The target was the bacterial transcriptional repressor NrdR: MIQDLEVAIMTLYMVCPYCNKEETNVIDSRKNNEGNSIRRRRECPKCDLRFTTYEKADIGLMVQKRSGEIQEFDYEKLYKGIENAFGGLDINDKKLKTLVDNVHNEIKSNGNKVKTELIGETVLSHLKETNKVAYLRFASVYKEFSDASDFEKEVAEL

The starting minibinder was: GRREKVKKELDELNKALEEQFKEAETDEERERLRREARKWYDFLKENRPIIREFYKEALGYLE

Folding the sequences together gives this model.
């Protein structure tokens, strides 16, 4: 009972962004179309204004670098890396976000700790299916082709 | 600056290469693709210090 009340109190602490009332009420909860976040409509009992919050699972994804160092996974860095592969190419924001989310979901399916190599190979796999030039841009950095013949082999297989 | 100029030229080369991929069905078209891809690779190699820093900033998390 007391532990359940303490957990409930912690989950109700959502500050009103307008007037800073420390507790606000949930008046509606829905899953999004993908089922991977909960959208909550909230109302402040002090100022009566409404706002929306989103809850998503966080598995605490960690990345092990080649050095052995472990760092937190950063979605925005993944997004920017993939976005950069499309520099000068035609891709809309929705398609880009879907691609990044698909890569992210595949990485997460391997657990909450992954090696840098898995991330790089996952990005390459998805880019290869999406745009061959974006694939080559990312591969040129990631694989560090030592000479033109290795690069030409990659192009020939596309 | 030089970094912006390199990025603009790279973006133009990306578009040219994408067009060649769309057209490359015959052996002759595949050979043109190979030549265009080689221009792209040579540009990256010639500008490697700038390109490496540019890509490293964009992909640095994934190293």
């Amino acid at each position: 009972m007391i532990q359940d009340l303490e957990v409930a109190i912690m989950t109700l602490y959502m500050v009103c962004p307008y007037c800073n009332k420390e507790e606000t009420n949930v008046i509606d909860s829905r899953k999004n179309n993908e089922g991977n976040s909960i959208r909550r409509r909230r109302e402040c009992p002090k100022c009566d204004l409404r706002f929306t919050t989103y809850e998503k699972a966080d598995i605490g994804l960690m990345v092990q670098k080649r050095s052995g160092e472990i760092q937190e996974f950063d979605y925005e860095k993944l997004y920017k890396g993939i976005e950069n592969a499309f520099g000068g190419l035609d891709i809309n924001d929705k398609k880009l976000k879907t691609l990044v989310d698909n890569v992210h979901n595949e990485i997460k399916s391997n657990g909450n700790k992954v090696k840098t190599e898995l991330i790089g190979e996952t990005v390459l796999s998805h880019l290869k299916e999406t745009n061959k030039v974006a694939y080559l841009r990312f591969a040129s950095v990631y694989k560090e082709f030592s000479d033109a013949s290795d690069f030409e082999k990659e192009v020939a297989e596309l | 600056g030089r970094r912006e100029k390199v990025k603009k030229e790279l973006d133009e080369l990306n578009k040219a290469l994408e067009e060649q991929f769309k057209e490359a069905e015959t052996d002759e078209e595949r050979e043109r693709l190979r030549r265009e891809a080689r221009k792209w690779y040579d540009f990256l190699k010639e500008n490697r210090p700038i390109i490496r820093e540019f890509y490293k900033e964009a992909l640095g998390y994934l190293e």

All structures and binding changes described here were computed, not measured.

The first round put leucine in place of the binder's Glu18 and serine in place of Glu63. Glu18 had rested against target Leu89 and Val133 and hydrogen-bonded to Asn131, while Glu63 grazed target Lys65 and Thr116. The pair was predicted to weaken binding greatly. No reliable pose emerged, but leucine's inability to keep that hydrogen bond may have contributed.

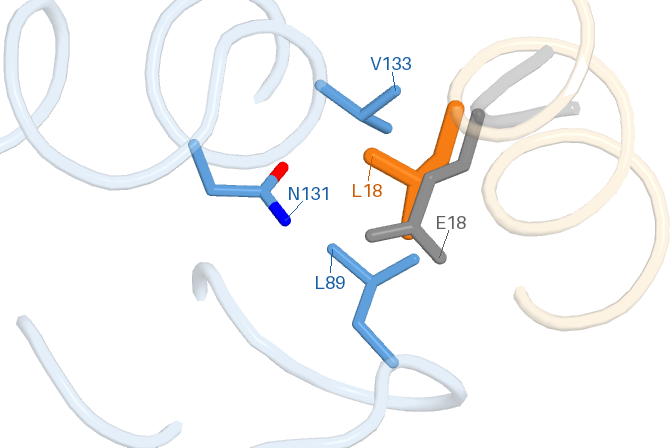
Leucine (orange) in place of Glu18 (gray), overlaid on the earlier pose, with target Leu89, Asn131 and Val133 (blue). Only one of the repeated predictions is pictured each time, with dashes for its possible hydrogen bonds; the text goes by what most predictions agree on, which may be fewer bonds.

Next came aspartate in place of Trp40, which lay against target Leu136, Arg137, Ser140 and Phe151, and glutamine in place of Ala58, which skimmed target Lys77, Lys80 and Gly81. A large predicted loss followed. The complex could not be modelled confidently; plausibly, a small charged group suited tryptophan's largely nonpolar site poorly.

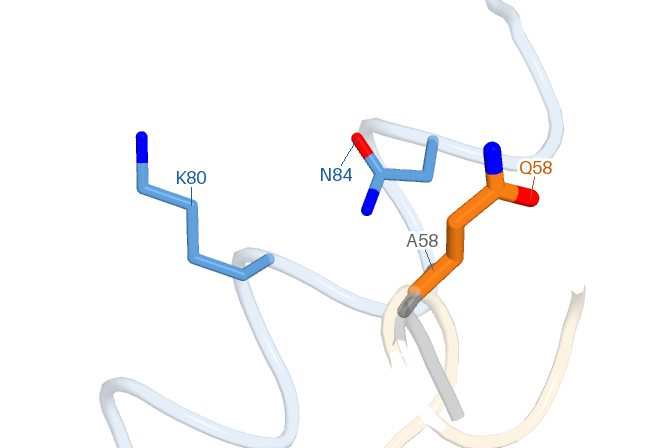
Glutamine in place of Ala58, with target Lys80 and Asn84.

Round three tried histidine in place of Tyr41, which contacted target Asp147, Ala148 and Phe151, and asparagine in place of the lightly engaged Glu63. The predicted effect was strongly negative, with no dependable pose to explain it.

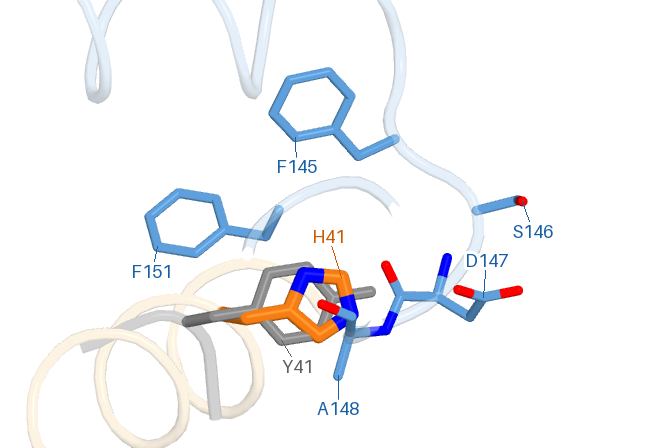
Histidine in place of Tyr41, with target Asp147, Ala148 and Phe151.

Tryptophan in place of Tyr41 was then paired with phenylalanine in place of Asn14, which had hydrogen-bonded to the target's Gly87 backbone and touched Leu89, Val133 and Arg137. This was predicted to be neutral. Phe14 met target Val133, Leu136 and Arg137, and Trp41 added target Phe145, but the binder's Trp40 lost most of its contacts, perhaps cancelling any benefit.

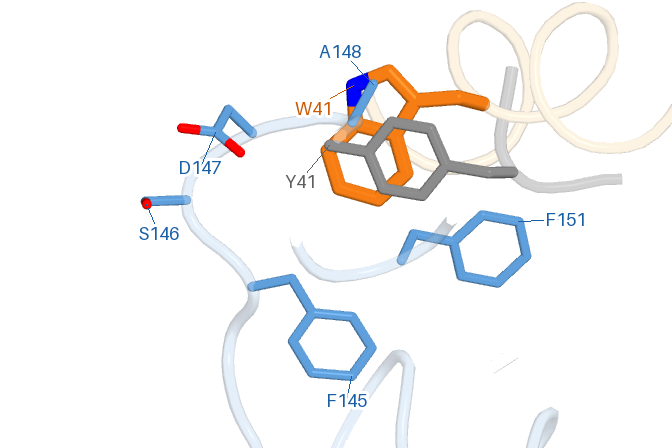
Tryptophan in place of Tyr41, with target Phe145 and Phe151.

Round five placed alanine at Arg30, which brushed target Val155 and Ala156, and leucine at Glu63. Together they were predicted to destabilize the complex severely. No trustworthy pose resulted, and the faint original contacts offered no explanation. The starting design remained the current lead.

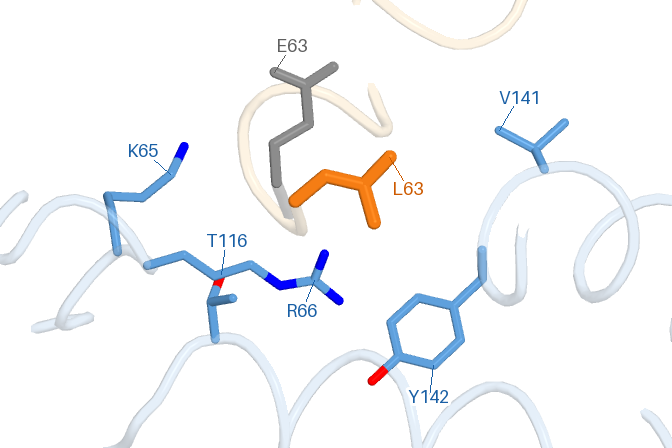
Leucine in place of Glu63, with target Lys65, Arg66 and Thr116.

Round six combined serine in place of Asn14 with methionine in place of Tyr55, which had touched target Asn84 and Val141 and hydrogen-bonded to Arg137. The pair was predicted to strengthen binding greatly, and this design became the current lead. Ser14 now hydrogen-bonded to target Arg137, while Met55 kept tyrosine's packing partners. A small polar residue and a flexible nonpolar one may have fitted better around that arginine, though neither could be credited alone.

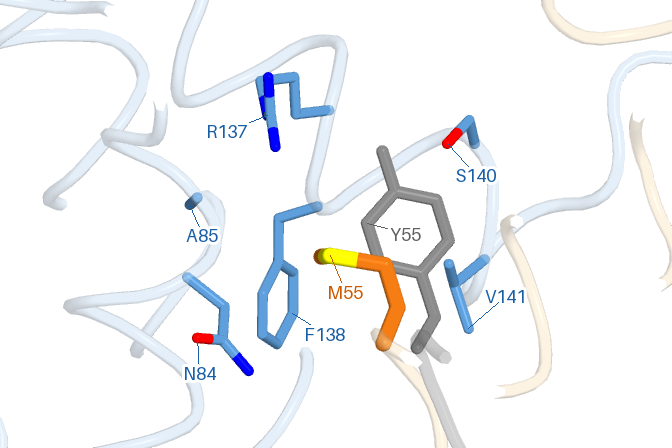
Methionine in place of Tyr55, with target Asn84, Arg137 and Val141.

On that background came arginine in place of Lys15, which grazed target Gly88 and Leu89, and methionine in place of Tyr61, which contacted target Val63, Phe73, Lys77 and Ile119. The predicted effect was negligible. Arg15 hydrogen-bonded to the target's Gly88 backbone, and Met61 exchanged target Val63 for Leu78, apparently preserving enough nonpolar contact.

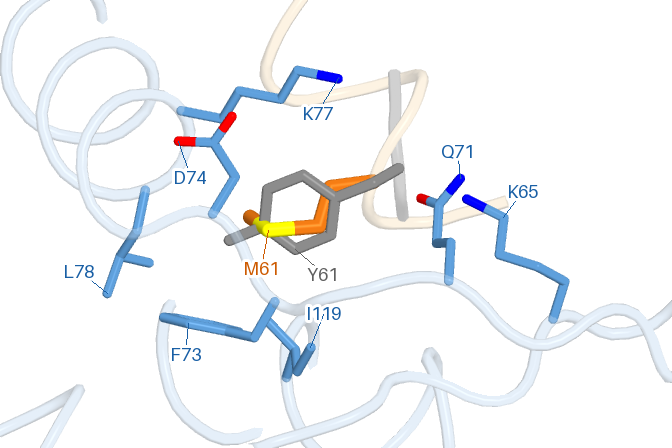
Methionine in place of Tyr61, with target Phe73, Lys77, Leu78 and Ile119.

Round eight introduced phenylalanine in place of Leu10, beside target Arg137, and leucine in place of Ala58, then against target Lys80. There was a clear predicted gain, and both substitutions joined the current lead. Phe10 stayed on the arginine, while Leu58 reached target Gly81 and Phe138. The binder's Leu59 shifted from those residues to target Tyr142, and its Arg48 hydrogen-bonded to the target's Ser140 backbone. Fuller packing probably helped, although the substitutions were never separated.

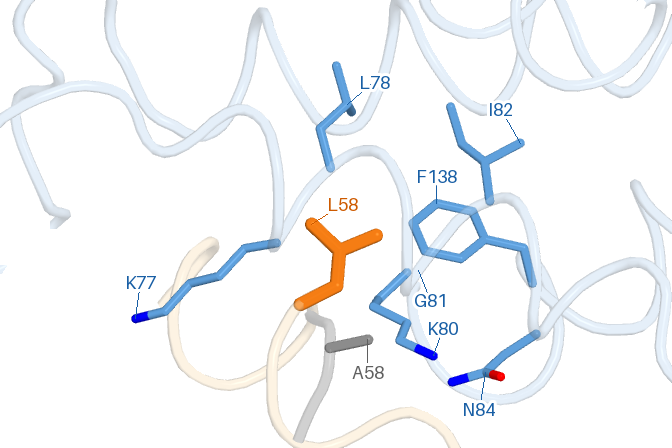
Leucine in place of Ala58, with target Lys80, Gly81 and Phe138.

Phenylalanine in place of Glu18, the partner of target Asn131, next accompanied methionine in place of Tyr61, which lay on the target's Phe73 patch and hydrogen-bonded to its Asp74 backbone. The combination was predicted to be highly deleterious. Phe18 kept target Val133 and reached Leu136, Arg137 and Phe151, but both hydrogen bonds vanished, as did the salt bridge from binder Asp11 to target Arg137. Since Met61 had been tolerated earlier, Phe18 was the likelier cause.

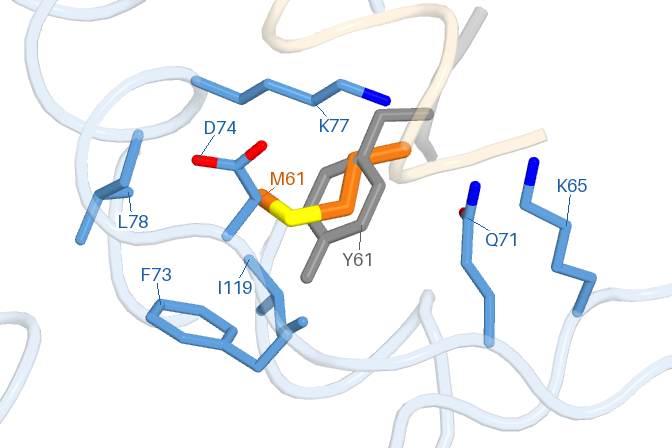
Methionine in place of Tyr61, with target Phe73, Asp74 and Lys77.

Round ten tested phenylalanine in place of Trp40, still in its original site, and aspartate in place of Glu57, which skimmed target Lys77 and Lys80. Predicted binding hardly moved. Phe40 lost target Ser140 but retained Leu136, Arg137 and Phe151, suggesting that a smaller aromatic ring sufficed. Asp57 settled against target Lys77.

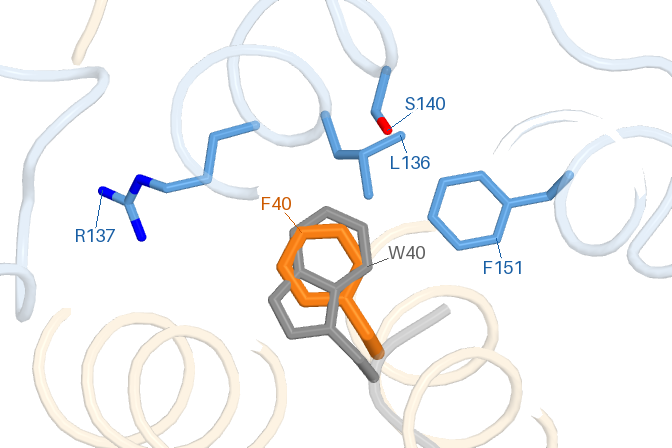
Phenylalanine in place of Trp40, with target Leu136, Arg137, Ser140 and Phe151.

Aspartate then replaced both Glu57 and Gly60, whose backbone hydrogen-bonded to target Lys65. These substitutions were predicted to be neutral. The backbone bond, needing no particular side chain, survived, and Asp57 only brushed target Lys77.

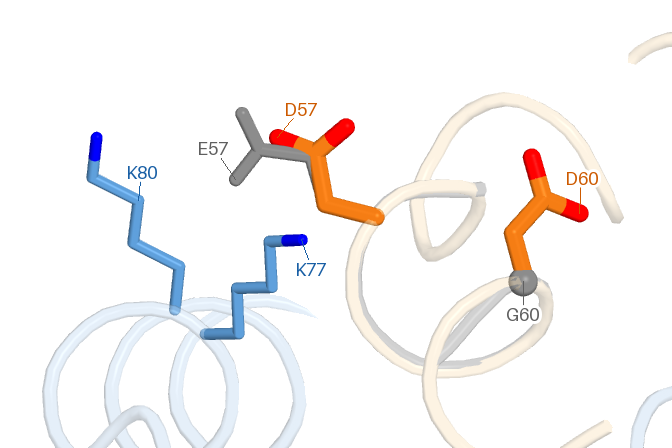
Aspartates in place of Glu57 and Gly60, with target Lys77 and Lys80.

Round twelve put glutamine in place of Trp40, against target Leu136 and Phe151, and glycine in place of Glu63, whose backbone now hydrogen-bonded to that of target Arg66. The pair was predicted to weaken binding. Gln40 scarcely reached the surface tryptophan had covered, and Gly63 lost the backbone bond; either change could have been responsible.

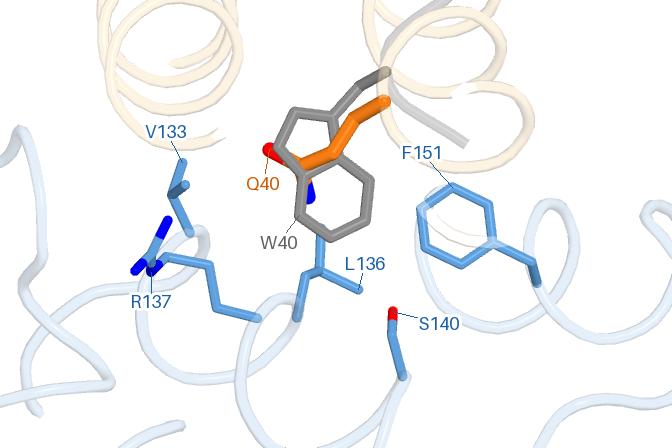
Glutamine in place of Trp40, with target Leu136, Arg137 and Phe151.

Alanine in place of Glu28, which had no persistent target contact, was tried alongside aspartate in place of the peripheral Glu57. Neither gain nor loss was predicted. Ala28 stayed unengaged and Asp57 leaned on target Lys77, so the shorter acid seemed an even exchange.

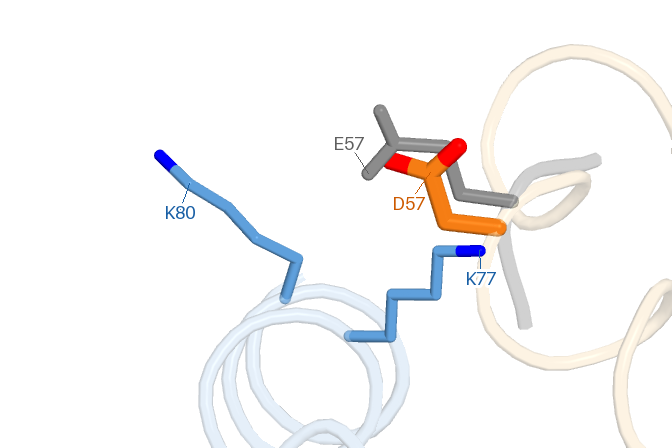
Aspartate in place of Glu57, with target Lys77 and Lys80.

Round fourteen brought methionine in place of Tyr41, on target Asp147, Ala148 and Phe151, and glutamine in place of Arg48, bonded to the target's Ser140 backbone. The predicted effect was negative. Met41 retained only target Phe151, while Gln48 lost its hydrogen bond and merely grazed target Glu144. Losing the broad ring may have been costly, but this was not isolated.

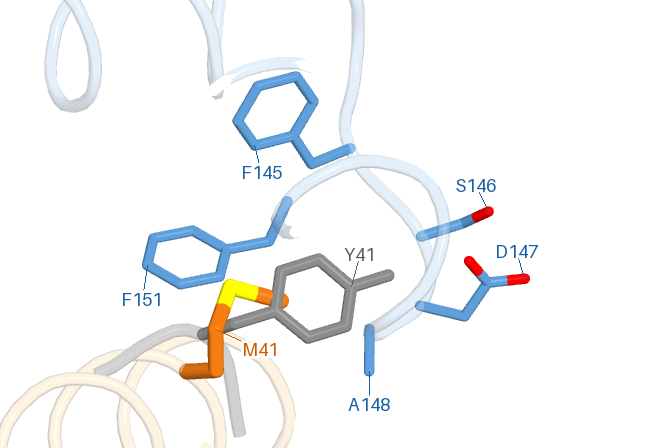
Methionine in place of Tyr41, with target Asp147, Ala148 and Phe151.

Valine in place of Glu18, still engaging target Leu89, Asn131 and Val133, was next combined with aspartate in place of Glu57. This was predicted to destabilize the complex markedly. Val18 touched target Lys132 and Val133 but gave up Leu89 and the Asn131 hydrogen bond. Asp57 had appeared repeatedly in neutral variants, which pointed to the missing Glu18.

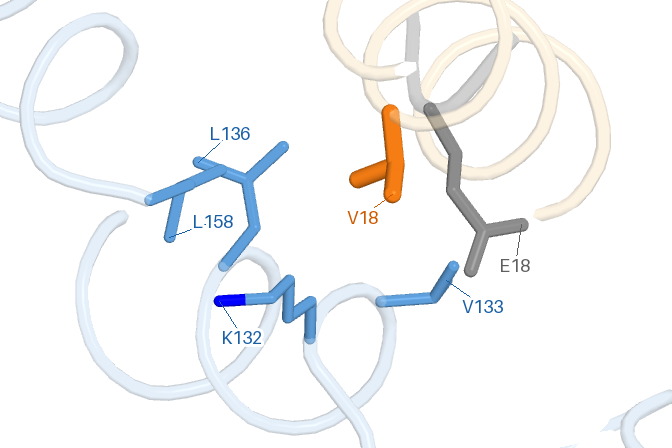
Valine in place of Glu18, the earlier binder overlaid on the new pose, with target Lys132 and Val133.

Round sixteen used isoleucine in place of Arg52, which bonded to the target's Val141 backbone and formed a salt bridge with Glu144, and valine in place of Leu59, on target Val141 and Tyr142. The predicted effect was about nil. Both new residues made less contact, but binder Arg48 took up a salt bridge with target Glu144, possibly compensating.

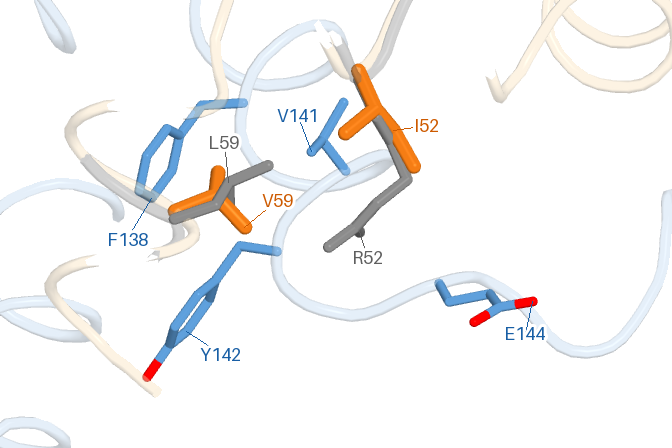
Valine in place of Leu59 and isoleucine in place of Arg52, with target Val141, Tyr142 and Glu144.

Glutamate in place of Arg48, the partner of the target's Ser140 backbone, then accompanied aspartate in place of Glu57. The pair was predicted to be neutral. Glu48 made no lasting target contact, suggesting that the arginine's hydrogen bond was dispensable and that round fourteen's predicted loss owed more to replacing Tyr41.

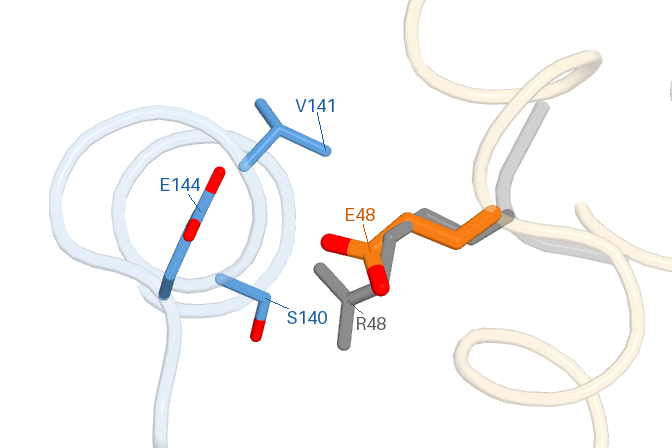
Glutamate in place of Arg48, with target Ser140, Val141 and Glu144.

The best design, a large predicted gain over the start, came from round eight and carried Phe10, Ser14, Met55 and Leu58: GRREKVKKEFDELSKALEEQFKEAETDEERERLRREARKWYDFLKENRPIIREFMKELLGYLE

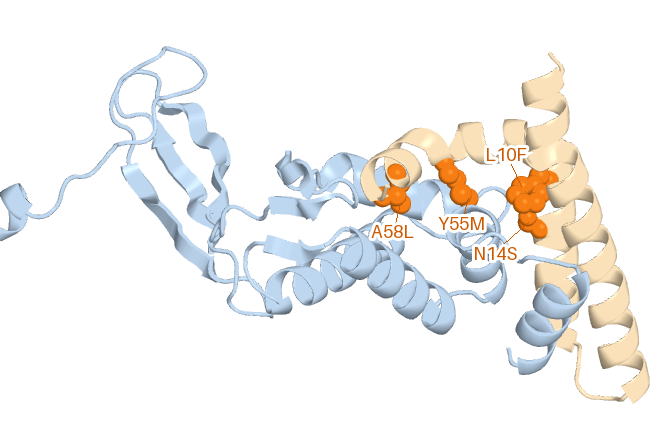
The final complex, with target pale blue, binder pale orange and substituted side chains as orange spheres.

The predictions favored a binder that surrounded target Arg137, with Asp11 supplying a salt bridge, Ser14 a hydrogen bond, and Phe10, Trp40 and Met55 nonpolar packing. They also favored leucine at binder position 58 against target Gly81 and Phe138, though each improvement came from paired substitutions. Aromatic rings seemed preferable at binder positions 40 and 41, beside target Phe151, and glutamate at position 18, within reach of target Asn131. At binder position 61, tyrosine or perhaps methionine could cover the target's Phe73 patch, while binder positions 28, 48, 52, 57, 59 and 60 tolerated some change.

The substitutions to avoid, by these predictions, were nonpolar residues in place of Glu18, aspartate or glutamine in place of Trp40, and histidine or methionine in place of Tyr41. Every replacement of Glu63 also accompanied a predicted loss, so keeping it appeared prudent, although its own contribution remained unresolved.